The starting design is a nanobody (VHH) modeled against a Bacteroidota beta-hydroxyacyl-(acyl-carrier-protein) dehydratase of the FabA/FabZ family.

Starting design: QLQLVESGGGLVQAGGSLRLSCTASGSIFLMGWFRQGPGKEREFVAVINWNSPNTYYVDSVKGRFTISRDNAKNTLYLQMNSLKSEDTAVYYCAAKALYAINYLYWGKGTRVTVSS

Target: MIVAKDAITDFIPHRPPFVMVDNLISATRERFESDFTVTSDNVLVRDGIFQETGLIEHIAQTCAASFGYLDRKAGSEPKIGFIGAVSKVLVTELPPVGGTIRTVVTPLHQLGNIYLVKGESSLDGRILLGCELKIVVSE

Numbering runs sequentially along each chain, without an antibody scheme. The binder loop carrying Tyr99, Ile101 and Asn102 hydrogen-bonds to the target's backbone at Lys79, Gly81 and Ile83. Binder Lys96 forms a salt bridge with target Glu57, while several hydrophobic binder residues gather around target Pro17, Phe18 and Val43. All structures and binding effects here are computed, and none has been checked by experiment.

What happens when binder asparagine 102 is changed to histidine?

Result: Predicted affinity decreases sharply. Asn102 hydrogen-bonds to the backbone of target Lys79 and Gly81 and touches Pro13, Ala64 and Ile80. The bulkier ring may be unable to reproduce those bonds, though the variant cannot be placed reliably.

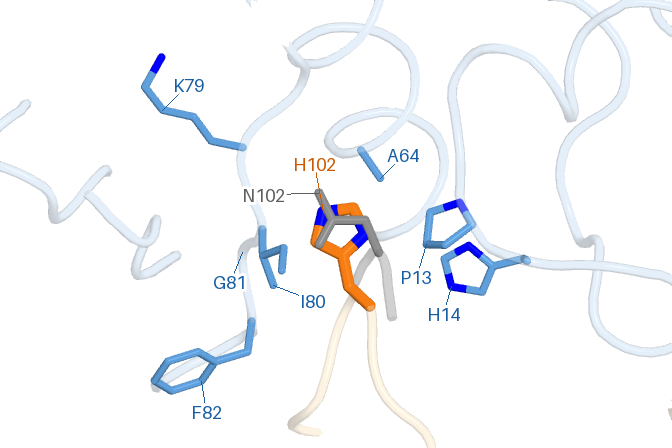
Asparagine 102 (gray) to histidine (orange), with target residues including Lys79, Ile80 and Gly81 in blue. Throughout, dashed lines are the polar contacts of just the one model drawn; only those that persist from model to model count as bonds in the text.

How does the binder respond to phenylalanine 29 to histidine?

Result: Predicted affinity decreases. Phe29 rests against target Leu44, Thr53 and Glu57. A more polar ring may suit Leu44 less well, but the histidine's contacts are uncertain.

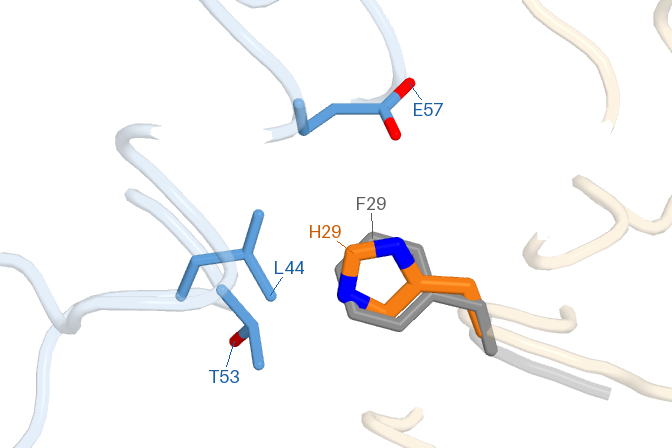
Phenylalanine 29 to histidine, beside target Leu44, Thr53 and Glu57.

What does isoleucine 101 to leucine do?

Result: Predicted affinity increases greatly. Both side chains occupy a hydrophobic pocket lined by target Ala60, Ala64, Phe67, Gly81, Ile83 and Ile135. Leucine keeps the backbone hydrogen bond with Gly81, loses the one to target His14, and adds contact with target Phe82. Branching farther from the backbone may fit the pocket better. This variant becomes the working design.

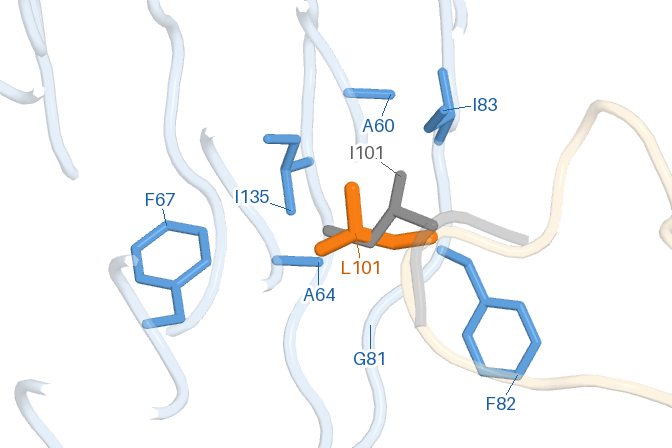
Isoleucine 101 to leucine, among target Ala64, Phe67, Phe82 and Ile83.

With Leu101 in place, what follows from phenylalanine 29 to tyrosine?

Result: There is a large decrease in predicted affinity. Tyrosine still touches target Leu44 and Glu57 and gains a hydrogen bond to Glu57, but loses Thr53. The new bond may not repay the cost of removing water from the polar groups.

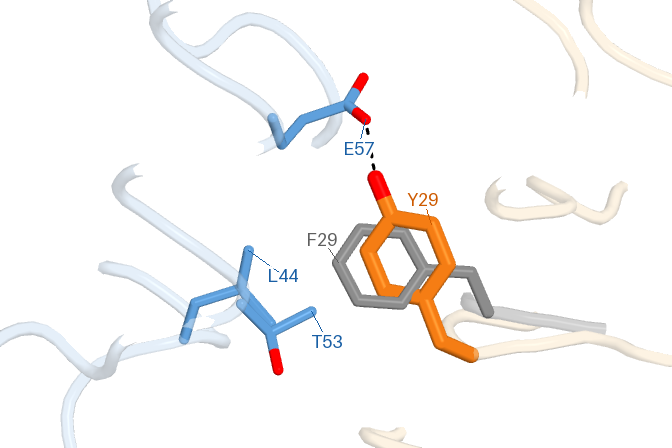
Phenylalanine 29 to tyrosine, near target Leu44, Thr53 and Glu57.

What is the effect of asparagine 102 to valine?

Result: Predicted affinity decreases steeply. Valine's side chain cannot replace the asparagine's hydrogen bonds to the backbone of target Lys79 and Gly81. That is a likely cause, although the variant's position is unresolved.

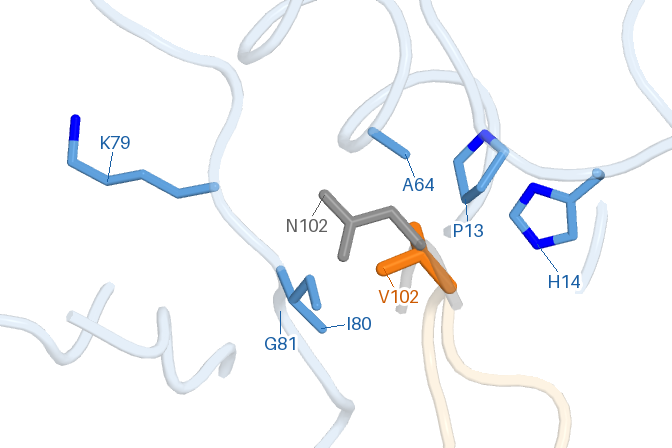
Asparagine 102 to valine, beside target Lys79, Ile80 and Gly81.

How does leucine 101 to phenylalanine compare with the working design?

Result: Predicted affinity is about the same. The ring keeps most pocket contacts and trades target Ala60 for Cys63, while binder Lys96 loses contact with target His14. The pocket appears to accept the extra bulk without rewarding it, and Leu101 stays.

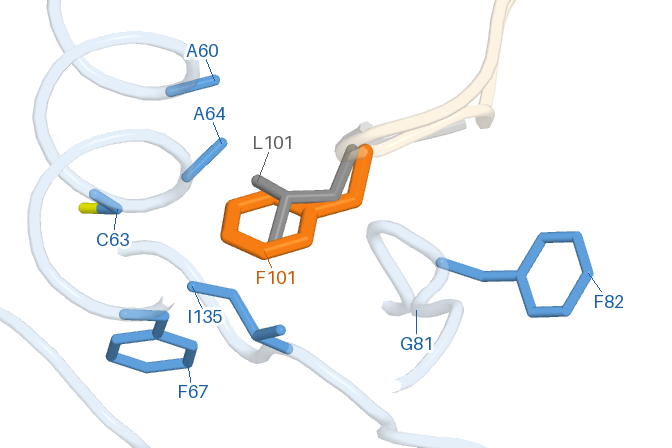
Leucine 101 to phenylalanine, among target Ala60, Cys63, Phe67 and Phe82.

What comes of phenylalanine 29 to leucine?

Result: The mutation increases predicted affinity. Leucine keeps target Leu44 and Glu57 and gives up Thr53, while binder Lys96 now nestles against its salt-bridge partner Glu57. A smaller hydrophobic side chain may let that pair settle together. Leu29 joins the working design.

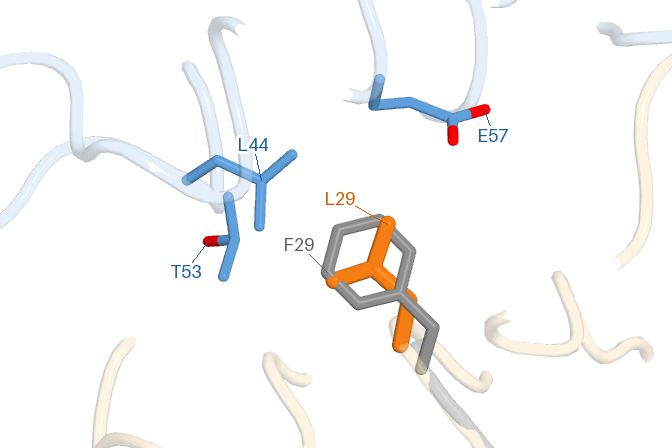
Phenylalanine 29 to leucine, with target Leu44, Thr53 and Glu57.

What happens with tyrosine 103 to alanine?

Result: Predicted affinity increases. In the working design, tyrosine only grazes target Pro13, His14 and Ile80, and alanine just brushes the first two. Such faint contacts do not explain the gain, though they suggest the ring contributes little. Ala103 is carried forward.

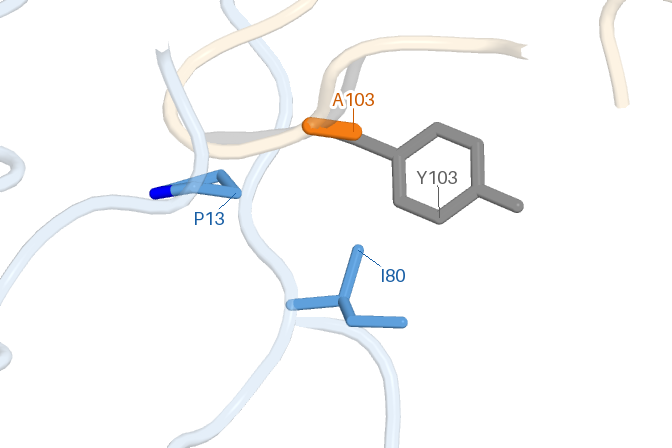
Tyrosine 103 to alanine, near target Pro13 and Ile80.

How does the design fare with asparagine 49 to glycine?

Result: A large decrease in predicted affinity follows. Asn49 hydrogen-bonds to the backbone of Val43 in a target loop, which glycine hardly reaches. Losing that bond probably matters, and glycine's flexibility may add to the cost.

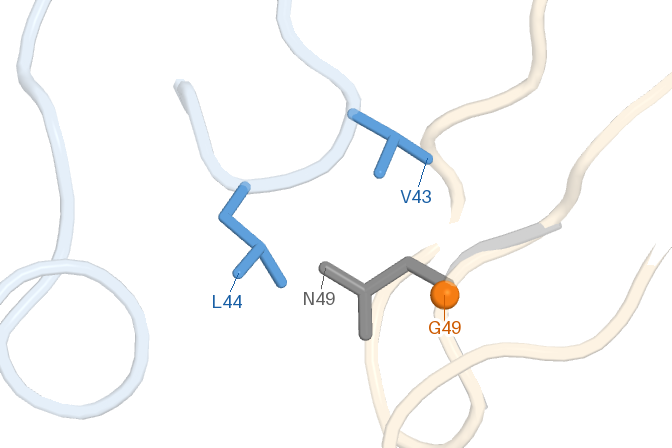
Asparagine 49 to glycine, beside target Val43 and Leu44.

What does alanine 103 to valine do?

Result: Predicted affinity is essentially unchanged. Valine reaches target Ile80, whereas alanine only skims Pro13 and His14. The added contact brings no evident benefit, so the working design keeps Ala103.

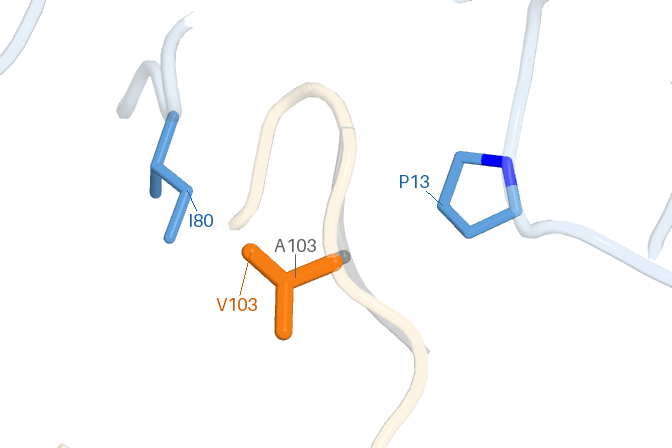
Alanine 103 to valine, with target Pro13 and Ile80.

What follows from leucine 29 to proline?

Result: Predicted affinity decreases greatly. Leu29 lies against target Leu44 and Glu57, but the proline variant has no dependable placement. Proline restricts the backbone and lacks an amide hydrogen, so it may distort this binder loop.

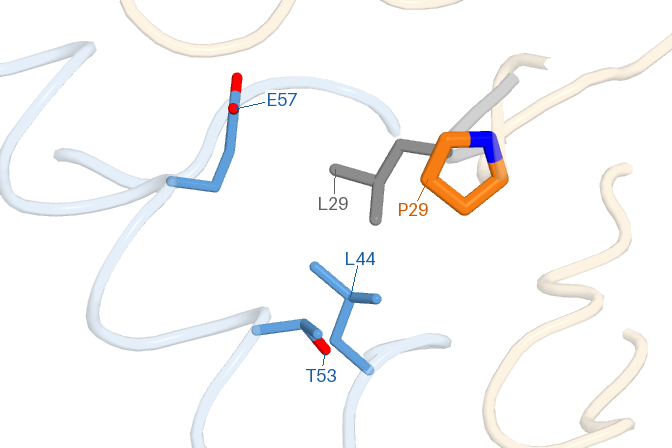
Leucine 29 to proline, overlaid on the earlier design's pose near target Leu44, Thr53 and Glu57.

With Leu29 and Ala103 now present, what is the effect of asparagine 102 to valine?

Result: Once again, predicted affinity decreases sharply. Asn102 still bonds to the backbone of target Lys79 and Gly81 in the working design, and valine again leaves the binding arrangement uncertain. The mutations elsewhere apparently do not relieve the need for those bonds.

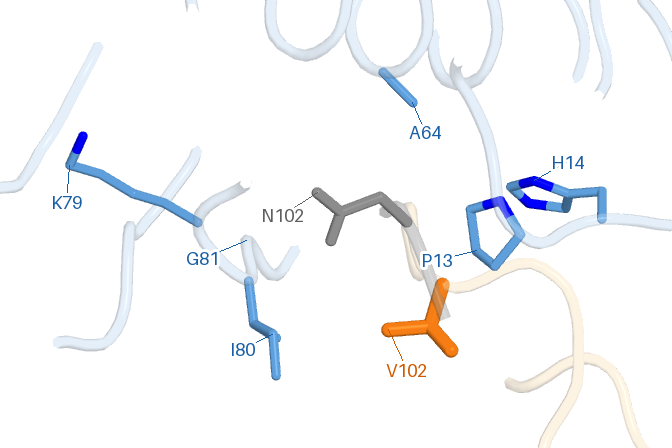
Asparagine 102 to valine, overlaid on the earlier design's pose beside target Lys79, Ile80 and Gly81.

How does the binder respond to lysine 96 to phenylalanine?

Result: The decrease in predicted affinity is large. Lys96 lies against target His14 and Phe18 and pairs its positive charge with Glu57. The variant's contacts cannot be assigned, but a neutral ring cannot form that salt bridge and may leave the acid without a partner.

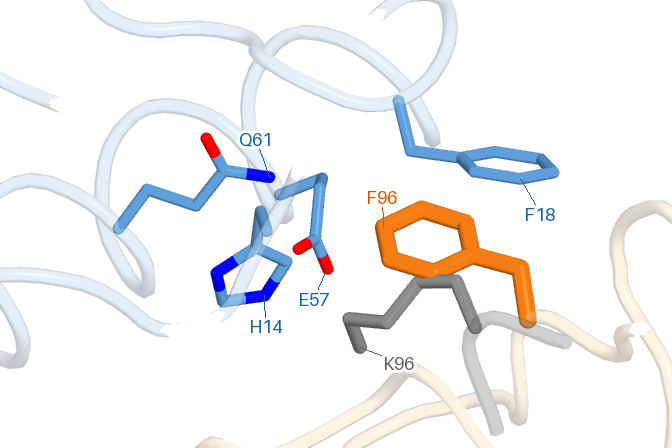
Lysine 96 to phenylalanine, among target His14, Phe18, Glu57 and Gln61.

What happens with leucine 101 to isoleucine, the starting residue?

Result: Predicted affinity decreases. Isoleucine regains the backbone hydrogen bond to target His14 but loses Ala64 and Phe82. Elsewhere, binder Tyr56 gains a hydrogen bond to the backbone of target Ser40 and contact with Val43, and binder Ala100 meets target Phe82. These additions do not compensate, which suggests that pocket fit matters more.

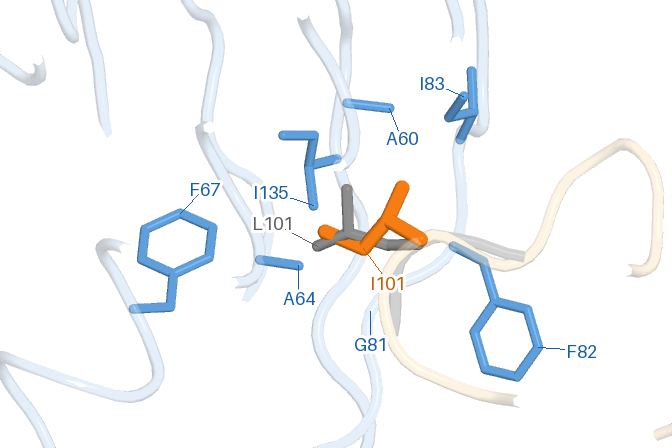
Leucine 101 to isoleucine, among target Ala64, Phe67, Phe82 and Ile83.

What comes of asparagine 49 to tryptophan?

Result: This variant shows a steep decrease in predicted affinity. The large ring probably cannot reproduce the small amide's bond to the backbone of target Val43, though no trustworthy arrangement emerges to confirm it.

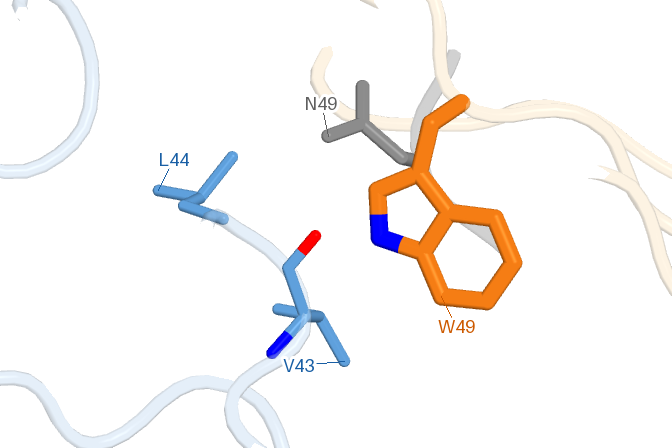
Asparagine 49 to tryptophan, near target Val43 and Leu44.

And what of asparagine 49 to tyrosine?

Result: Predicted affinity again decreases greatly. The variant's placement is unclear, but tyrosine's hydroxyl probably extends too far to replace the bond to target Val43. Together with glycine and tryptophan, this suggests that the site needs a short hydrogen-bonding side chain.

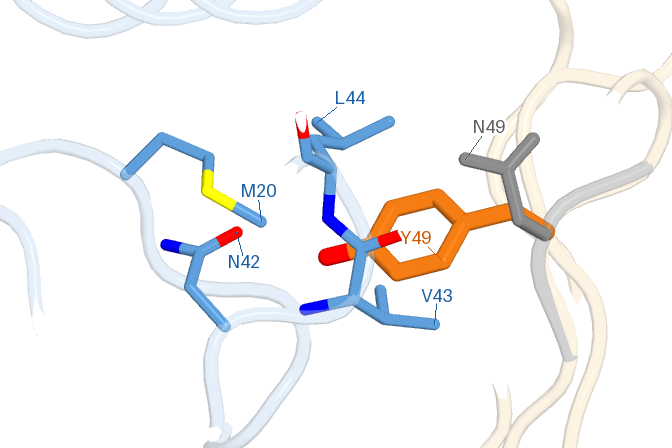
Asparagine 49 to tyrosine, overlaid on the earlier design's pose near target Met20, Asn42, Val43 and Leu44.

What does methionine 31 to alanine do?

Result: Predicted affinity holds about level. Either residue makes only glancing contact with target Phe18. Binder Leu29 loses target Leu44 and binder Lys96 loses target His14, without an evident net cost. Met31 stays.

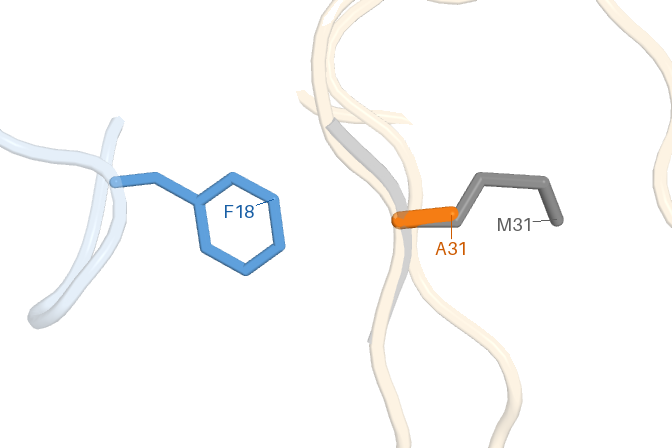
Methionine 31 to alanine, beside target Phe18.

The best design overall combines phenylalanine 29 to leucine, isoleucine 101 to leucine and tyrosine 103 to alanine. Its predicted affinity is much higher than the starting design's, and its interface is modeled with confidence.

Final design: QLQLVESGGGLVQAGGSLRLSCTASGSILLMGWFRQGPGKEREFVAVINWNSPNTYYVDSVKGRFTISRDNAKNTLYLQMNSLKSEDTAVYYCAAKALYALNALYWGKGTRVTVSS

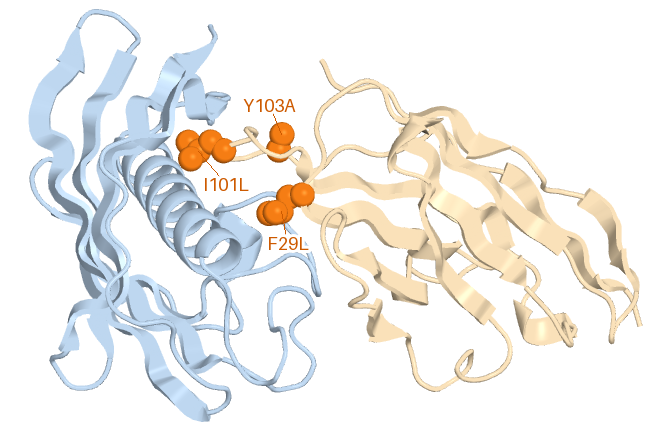
The final complex, with the target pale blue, the binder pale orange and the side chains that differ from the start as orange spheres.

Against this target, the predictions favor a hydrophobic residue at binder position 101, filling the pocket between the target helix carrying Ala64 and Phe67 and the strand from Gly81 to Ile83. Leucine and phenylalanine serve about equally, and isoleucine less well. They also favor keeping three polar anchors on the binder: Asn102 for the backbone of target Lys79 and Gly81, Asn49 for the backbone of target Val43, and Lys96 for target Glu57.

At binder position 29, leucine is preferred beside target Leu44. Alanine or valine suffices at 103, and position 31 accepts methionine or alanine. Binder Leu30, Phe34, Phe44, Val47 and Leu104 cover the target's Pro17, Phe18 and Val43 patch, although no variant tests them. The predictions argue against polar rings or proline at 29, tyrosine at 103, and trading the polar anchors for side chains that cannot make the same bonds.